# Binder design against a Ferruginibacter response regulator

The target is a response regulator transcription factor from Ferruginibacter, or possibly one domain of it.

Target sequence: MTTILIVDDEPDLLRMVSIALSLENFETLTAATKNQAVAILHHAIPDLIILDVNLSGHDGRDFCKELKSNTAFKHIPVLLYSADQQKLADFELCNADAVLAKPFDIWQLTATVKRLAIKVRLT

Starting minibinder: MKRRRKRRERRKRERERRERQLERKLELLEMLINFAINLVPRFHKPPRDSDKDDNEPREERFEQIFEALPELIELIMEQLEEILEELRQ

A model of the two together, with the target as the first chain:
């Protein structure tokens, strides 16, 4: 069972993404804040993290950098999404594995998750 | 005099906040509607006979759609009600 952690402070968007991933037979864990996400990571290692760049006044790209710098979490693929398309070029600085612009096609999101999760299973 | 300016600036910031929140709700509604419109065709359409890799039983996909569609419709209705209430103001 492939487990996806979704970090987003918009509860209705989080609910929509959770529904779509469940339809694709992924198990989901959800966090509304960076602190909640960190608390989850102390108890469970997901196969992929979905992370909103705009996270209650924090920058999700900074959290992505922290994850990629931590030996315990750096192997977990990170998918970022952002409403600020002009800042998408900066995703390479945080070593995110993929990015999507909001509003996104939910099926493009689930296809990206499948691609990244399959790559992890083959290694 | 300064109190009047501070009240006007506070009302302007609050109006801008409400407008931004409305824009986010409309964006979410757009994503939800597109999700719902494409849900049944994505999971209901049978694969071609030559492409029948039984990765997933047909009845199980149908049950997943029936479980997800009411939740998705409820979320759409919630966004519509919130938007209408904001516009009525």
């Amino acid at each position: 069972m492939t487990t996806i952690l979704i970090v987003d402070d918009e509860p209705d968007l989080l609910r929509m993404v959770s529904i779509a991933l469940s339809l694709e037979n992924f198990e989901t864990l959800t966090a509304a804040t960076k602190n909640q996400a960190v608390a989850i990571l102390h108890h469970a290692i997901p196969d992929l993290i979905i992370l909103d760049v705009n996270l209650s006044g924090h920058d999700g790209r900074d959290f992505c950098k922290e994850l990629k710098s931590n030996t315990a979490f750096k192997h977990i693929p990170v998918l970022l999404y952002s409403a600020d398309q002009q800042k998408l070029a900066d995703f390479e600085l945080c070593n995110a594995d993929a990015v999507l612009a909001k509003p996104f096609d939910i099926w493009q999101l689930t296809a990206t998750v499948k691609r990244l999760a399959i790559k992890v299973r083959l290694t | 005099m300064k109190r009047r300016r501070k009240r006007r600036e506070r009302r302007k910031r609050e109006r801008e906040r409400r407008e931004r929140q409305l824009e986010r709700k409309l964006e979410l509604l757009e994503m939800l509607i597109n999700f719902a419109i494409n849900l049944v065709p994505r999971f209901h359409k049978p694969p071609r006979d030559s492409d029948k890799d039984d990765n997933e039983p047909r009845e199980e996909r149908f049950e997943q759609i029936f479980e997800a569609l009411p939740e998705l419709i409820e979320l759409i209705m919630e966004q519509l009600e919130e938007i209408l209430e904001e516009l009525r103001q």

All structures and binding effects described here are predicted by computation rather than measured in the laboratory.

## Trial 1: R42M, F43V, E78Q

With R42M, F43V and E78Q, the design is expected to bind about as well as the starting sequence, which remains the template.

On binder helix 1, R42 bridges to target E24, and both R42 and F43 lie against target W107. Neither replacement keeps a lasting contact. On helix 2, Q78 gives up a salt bridge to target R15 but turns a like-charge encounter with target D12 into a hydrogen bond. Binder R61 also takes over the bridge to E24, so gains and losses may cancel.

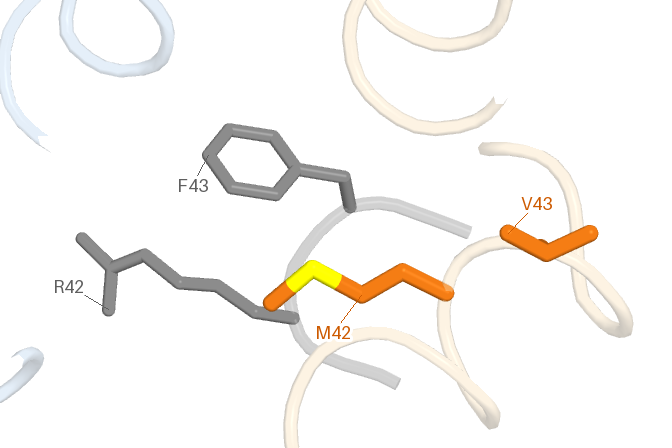
R42M and F43V, with the old binder overlaid on the new pose, in the close-up colours of gray for old side chains, orange for new and blue for target residues, none of which is near enough to appear here. Each close-up shows one of several predicted models, with close polar atoms joined by dashes; only those that persist from model to model count as bonds in the text.

## Trial 2: F35A, F43I, Q64R

Combining F35A, F43I and Q64R gives what is expected to be a much weaker binder. The template is unchanged.

The ring of binder F35, on helix 1, covers a hydrophobic patch of target M16, I19, A20, L23, I106 and W107. Alanine reaches only I106 and W107. I43 also loses contact, while R64 swaps a hydrogen bond to target N25 for one to the target L23 backbone. Since trial 1 tolerates a smaller residue at 43, losing F35 is the likeliest cause.

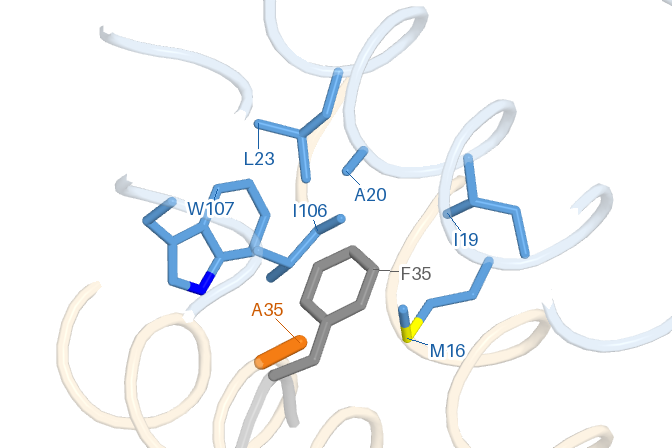
F35A beside target M16, I19, A20, L23, I106 and W107.

## Trial 3: E16A, N38Q, E78G

The variant carrying E16A, N38Q and E78G is expected to be a stronger binder and becomes the template.

Binder N38, on helix 1, only grazes target W107. Glutamine, longer by a methylene, rests against it and forms a hydrogen bond. G78 removes a negative charge near target D12, at the price of the R15 salt bridge, and binder position 16 stays off the interface. Elsewhere, binder L28 and E30 meet target E10 and P103, respectively, and R42 loses its bridge to target E24. Q38 is a plausible contributor, but its effect is not isolated.

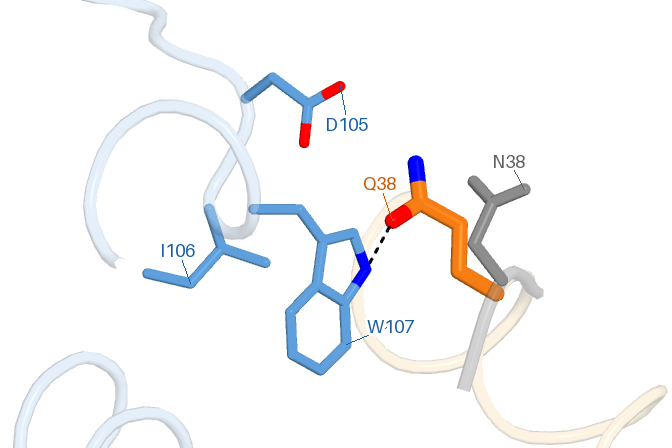
N38Q beside target D105, I106 and W107.

## Trial 4: E27I, R42Q

Adding E27I and R42Q is expected to make a stronger binder. This design is the new template, with the trial 3 mutations retained.

On helix 1, binder E27 touches target P103, whereas isoleucine contacts both K102 and P103. A nonpolar side chain should suit the proline ring and the hydrocarbon stem of lysine. Q42 keeps only a glancing contact with target W107, and binder R61 gains a salt bridge to target E24. Either mutation, or both, could account for the gain.

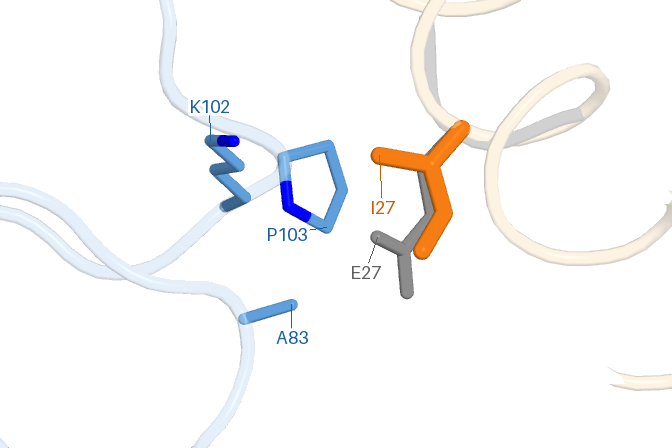
E27I beside target A83, K102 and P103.

## Trial 5: Q42I, Q64S, L72W

Together, Q42I, Q64S and L72W are expected to yield a much weaker binder, and the template is kept.

No reliable bound arrangement emerges, so the new contacts are unknown. In the template, binder Q42 and Q64 only brush the target, while L72 on helix 2 sits against target I19. Tryptophan may be too bulky for that space, though this is a guess.

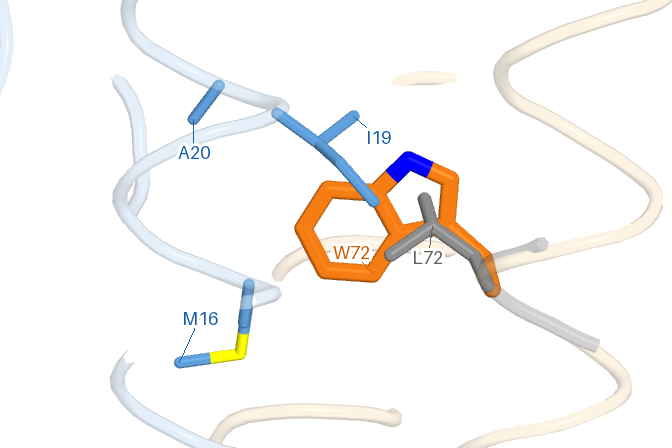
L72W near target M16, I19 and A20.

## Trial 6: R8H, R10Q

R8H with R10Q leaves the expected binding about the same, and neither is carried forward.

Both positions lie early in binder helix 1, with no lasting target contact before or after. Reducing positive charge this far from the interface appears to matter little.

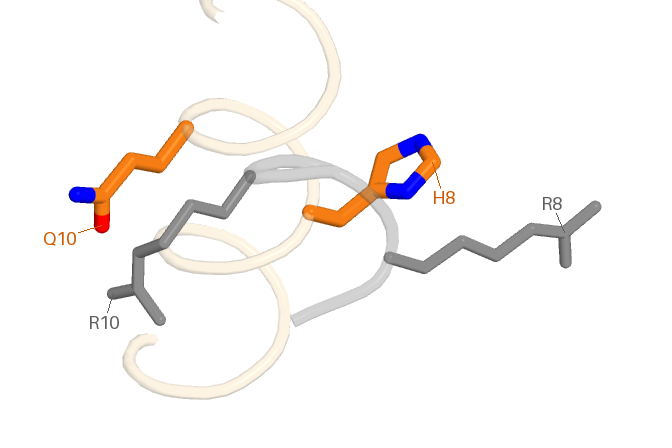
R8H and R10Q, with no target residue near enough to draw.

## Trial 7: R10Q, Q21L

Pairing R10Q with Q21L gives an expected binding strength similar to that of the template, which stays in place.

Binder Q10 is again away from the target, and position 21 on helix 1 makes no persistent contact as glutamine or leucine. The added hydrophobic surface presumably has nothing on the target to cover.

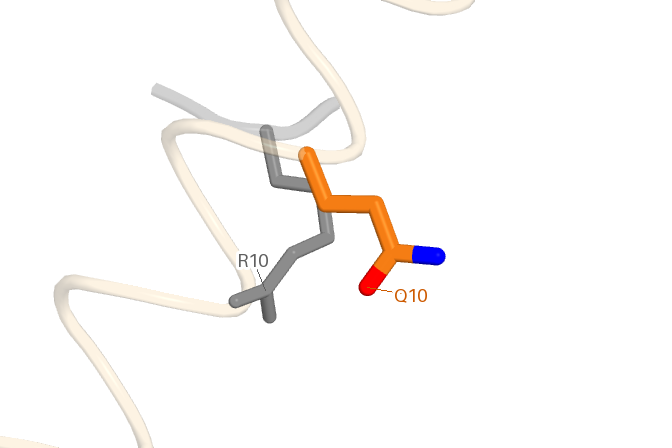
R10Q, with no target residue within drawing range.

## Trial 8: Q38F, E74N

A design with Q38F and E74N is expected to be a weaker binder and is set aside.

Binder F38 still lies against target W107, but its ring cannot make the glutamine's hydrogen bond. On helix 2, neutral N74 loses the salt bridge to target R15. Binder L39 and L72 also leave target W107 and I19, respectively. The lost polar interactions could explain the decline, though their shares cannot be separated.

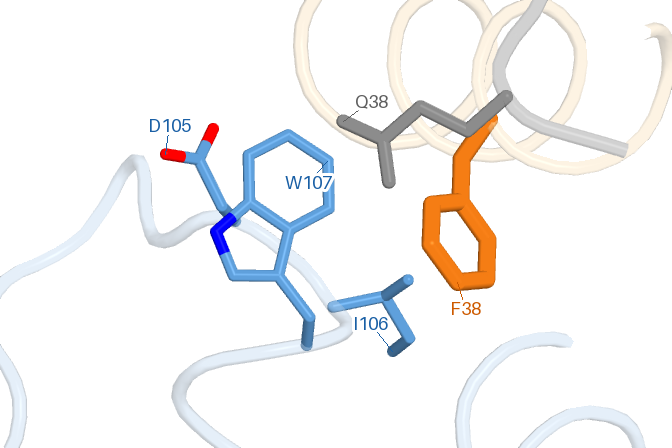
Q38F beside target D105, I106 and W107.

## Trial 9: A68E, L75M, Q79N

Introducing A68E, L75M and Q79N on helix 2 is expected to produce a weaker binder. The template stands.

Binder A68 sits against target L23, whereas glutamate contacts target I19 and bridges to R15. M75 preserves the contacts with target D12 and R15, and N79 still hydrogen-bonds to D12. However, binder L39 loses L23 and L72 loses I19. A charge beside these hydrophobic residues may disturb packing more than the new bridge repays.

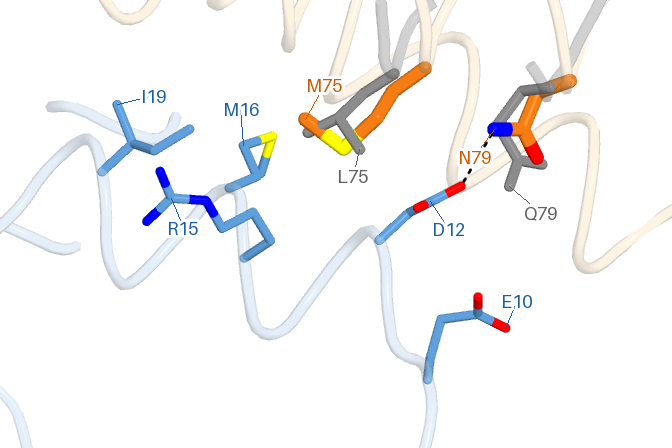
L75M and Q79N near target E10, D12, R15, M16 and I19.

## Trial 10: L32F, E74D

L32F plus E74D is expected to be a weaker binder than the template, so both are dropped.

On helix 1, F32 extends the leucine's contact with target M16 to D12 and L13, and the shorter D74 keeps its bridge to target R15. Meanwhile, binder L28 loses D12, L72 loses target I19, and E82 comes close to the like-charged D12. The larger ring may displace its neighbours rather than fill a gap.

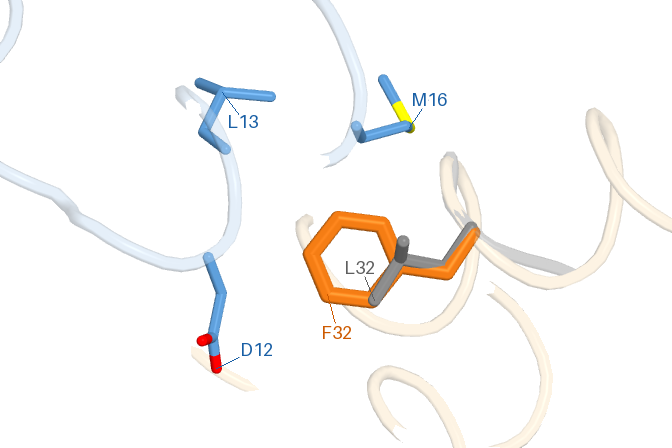
L32F beside target D12, L13 and M16.

## Trial 11: L39Y, I65H

With L39Y and I65H, a much weaker binder is expected, and the template is retained.

Binder L39 on helix 1 spans target L23 and W107, but tyrosine keeps only L23. Position 65 on helix 2 skims L23 either way. Binder F35 loses L23, R61 loses its bridge to target E24, and L72 leaves target I19. These wider losses suggest that the more polar rings fit poorly around L23.

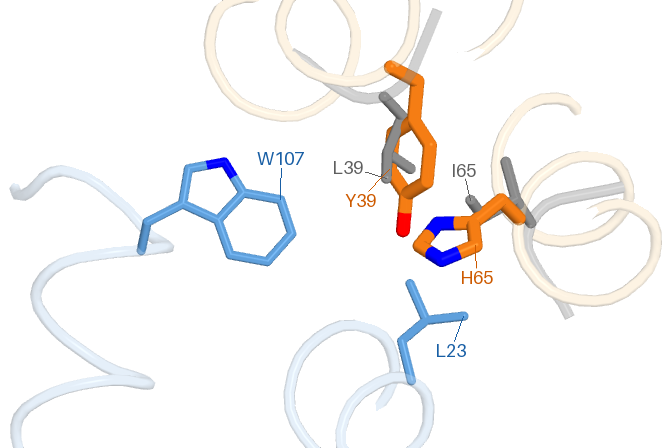
L39Y and I65H near target L23 and W107.

## Trial 12: L28I, L39I

The mutations L28I and L39I are expected to give a weaker binder and are not kept.

Both shorten the reach of helix 1. Binder I28 retains target E10 but loses D12 and L13, while I39 retains target L23 but loses W107. Isoleucine matches leucine in size and branches closer to the backbone, so shape probably matters as well as hydrophobicity.

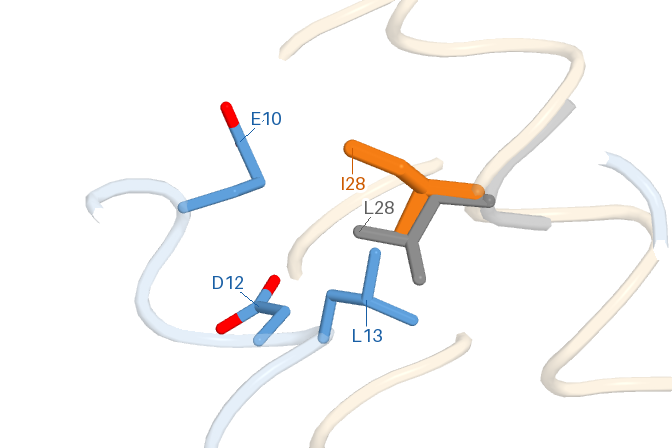
L28I beside target E10, D12 and L13.

## Trial 13: R61F, L75R

Making R61F and L75R on helix 2 results in a design expected to be a much weaker binder. The template stays.

Binder R61 hydrogen-bonds to the target L23 backbone and bridges to E24. Phenylalanine does neither and rests on target S22. R75 replaces the leucine's packing with a salt bridge to target D12, but puts positive charge next to target R15. Binder F35 also loses target L23 and W107, and I27 loses P103, suggesting that the disturbance spreads to helix 1.

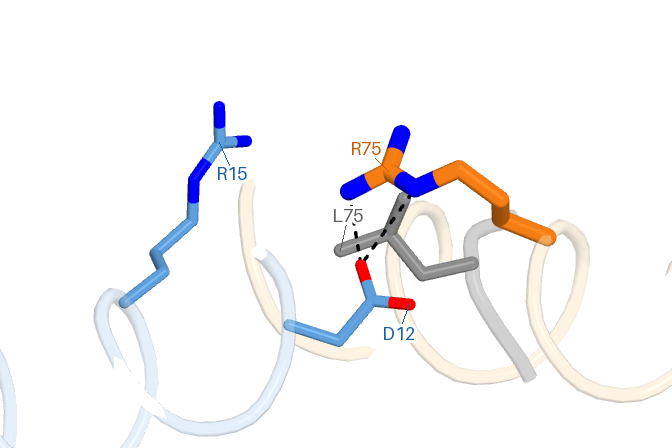
L75R near target D12 and R15, with the old binder overlaid on the new pose.

## Trial 14: M31I, Q79M

The M31I and Q79M variant is expected to be a much weaker binder, leaving the template as it is.

Binder M31 on helix 1 reaches target M16, P103 and F104, and the shorter isoleucine misses F104. On helix 2, M79 touches target D12 but lacks the amide that hydrogen-bonded to it. Binder L28 loses D12 as well. Both mutations remove an interaction, and either could drive the drop.

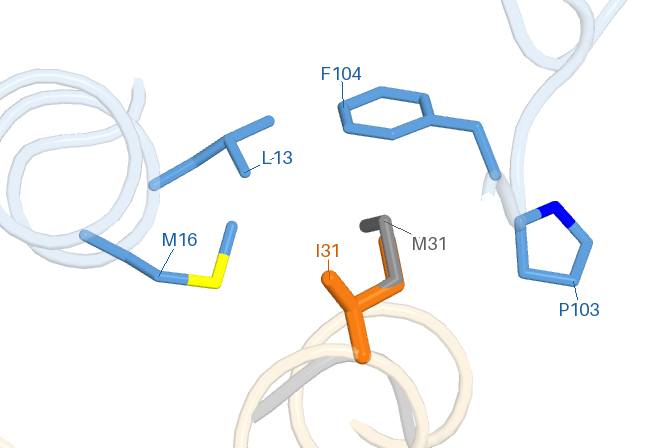
M31I beside target L13, M16, P103 and F104.

## Trial 15: M31L, R61N

M31L together with R61N is also expected to make a much weaker binder and is not adopted.

Binder L31 touches the same target residues as methionine. Short, neutral N61 loses both the target L23 backbone and E24, and binder I27 slips off target K102. The contacts point toward the missing arginine, although leucine could also fit less well than flexible methionine.

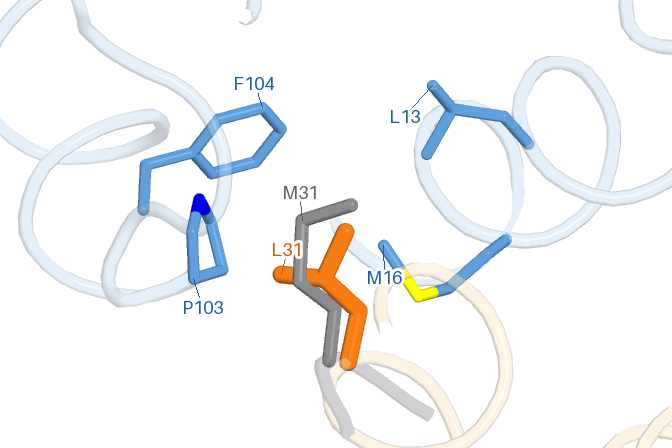
M31L beside target L13, M16, P103 and F104.

## Trial 16: F35A, R61E, Q79T

A weaker binder is expected from F35A, R61E and Q79T, so the template holds.

Binder A35 keeps only target M16, and Q38 and L39 lose their hydrogen bond and packing, respectively, with target W107. E61 carries the same charge as target E24 and makes no lasting contact. T79 preserves the hydrogen bond to target D12. Binder Q38 finds target D105 and the I106 backbone, but the contacts do not clearly explain why the decline is milder than in trials 2 and 15.

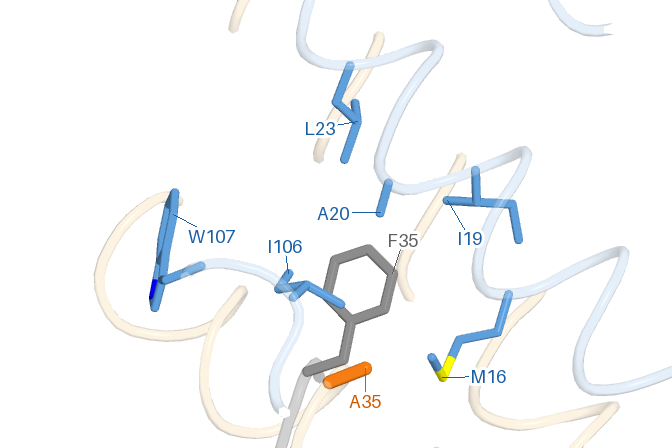
F35A against target M16, I19, A20, L23, I106 and W107.

## Trial 17: L32A, R61M, L75M

With L32A, R61M and L75M, the design is expected to be a weaker binder, and the template is unchanged.

Binder A32 still touches target M16, and M75 adds M16 to its contacts. M61 only grazes target L23, without the arginine's polar interactions. Binder F35 shifts from target I19 and L23 toward F104, and M31 loses M16. The missing arginine and rearranged packing probably both contribute.

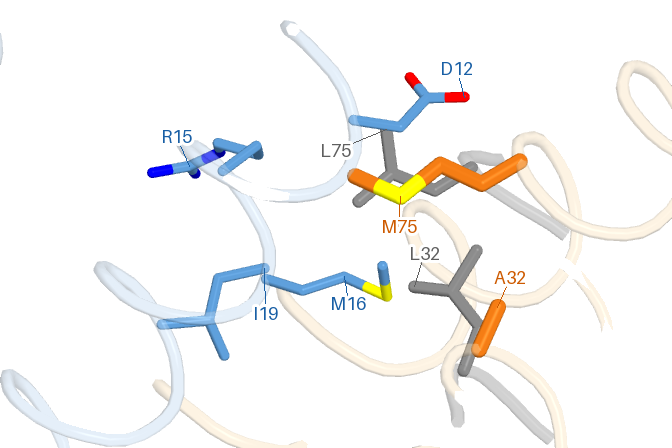
L75M and L32A near target D12, R15, M16 and I19.

## Best design

The best design comes from trial 4 and carries E16A, E27I, N38Q, R42Q and E78G. It is expected to be a stronger binder than the start, and its interface is predicted with confidence.

Final sequence: MKRRRKRRERRKRERARRERQLERKLILLEMLINFAIQLVPQFHKPPRDSDKDDNEPREERFEQIFEALPELIELIMGQLEEILEELRQ

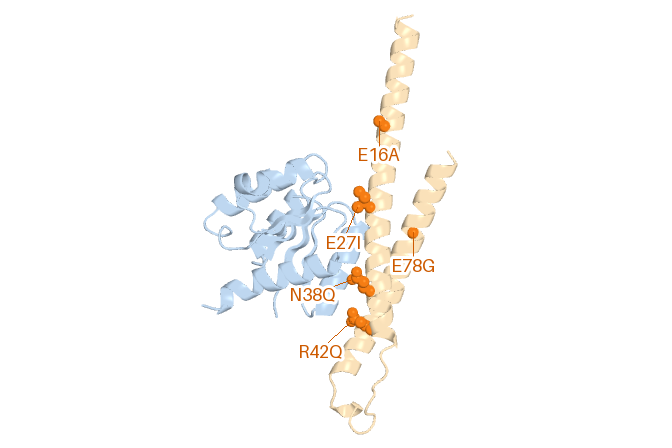
The final complex, with the target pale blue, the binder pale orange and side chains that differ from the start as orange spheres.

## What the target wants

The predictions favor a closely fitted hydrophobic centre with polar partners at its edges. Because mutations are always combined, preferences at single positions remain inferences.

On binder helix 1, they favor a large aromatic, F35, over the target patch running from M16 to W107. Around it, flexible M31 reaches target P103 and F104, leucines at 28, 32 and 39 cover the flanks, and nonpolar I27 meets target K102 and P103. Q38 supplies both packing and a hydrogen bond at target W107.

On helix 2, they favor long, positive R61 for target E24 and the L23 backbone, glutamates at 71 and 74 for target R15, and a hydrogen-bond donor such as Q79 for target D12. Small A68 and the leucines at 72 and 75 complete the packing.

Changes to avoid are those that accompany weaker predicted binding: shrinking F35, replacing R61 or M31, placing rings at 32, 39 or 72, using isoleucine at 28 or 39, and adding charge at 68 or 75. The changes tried at binder positions 8, 10 and 21, away from the interface, make little predicted difference.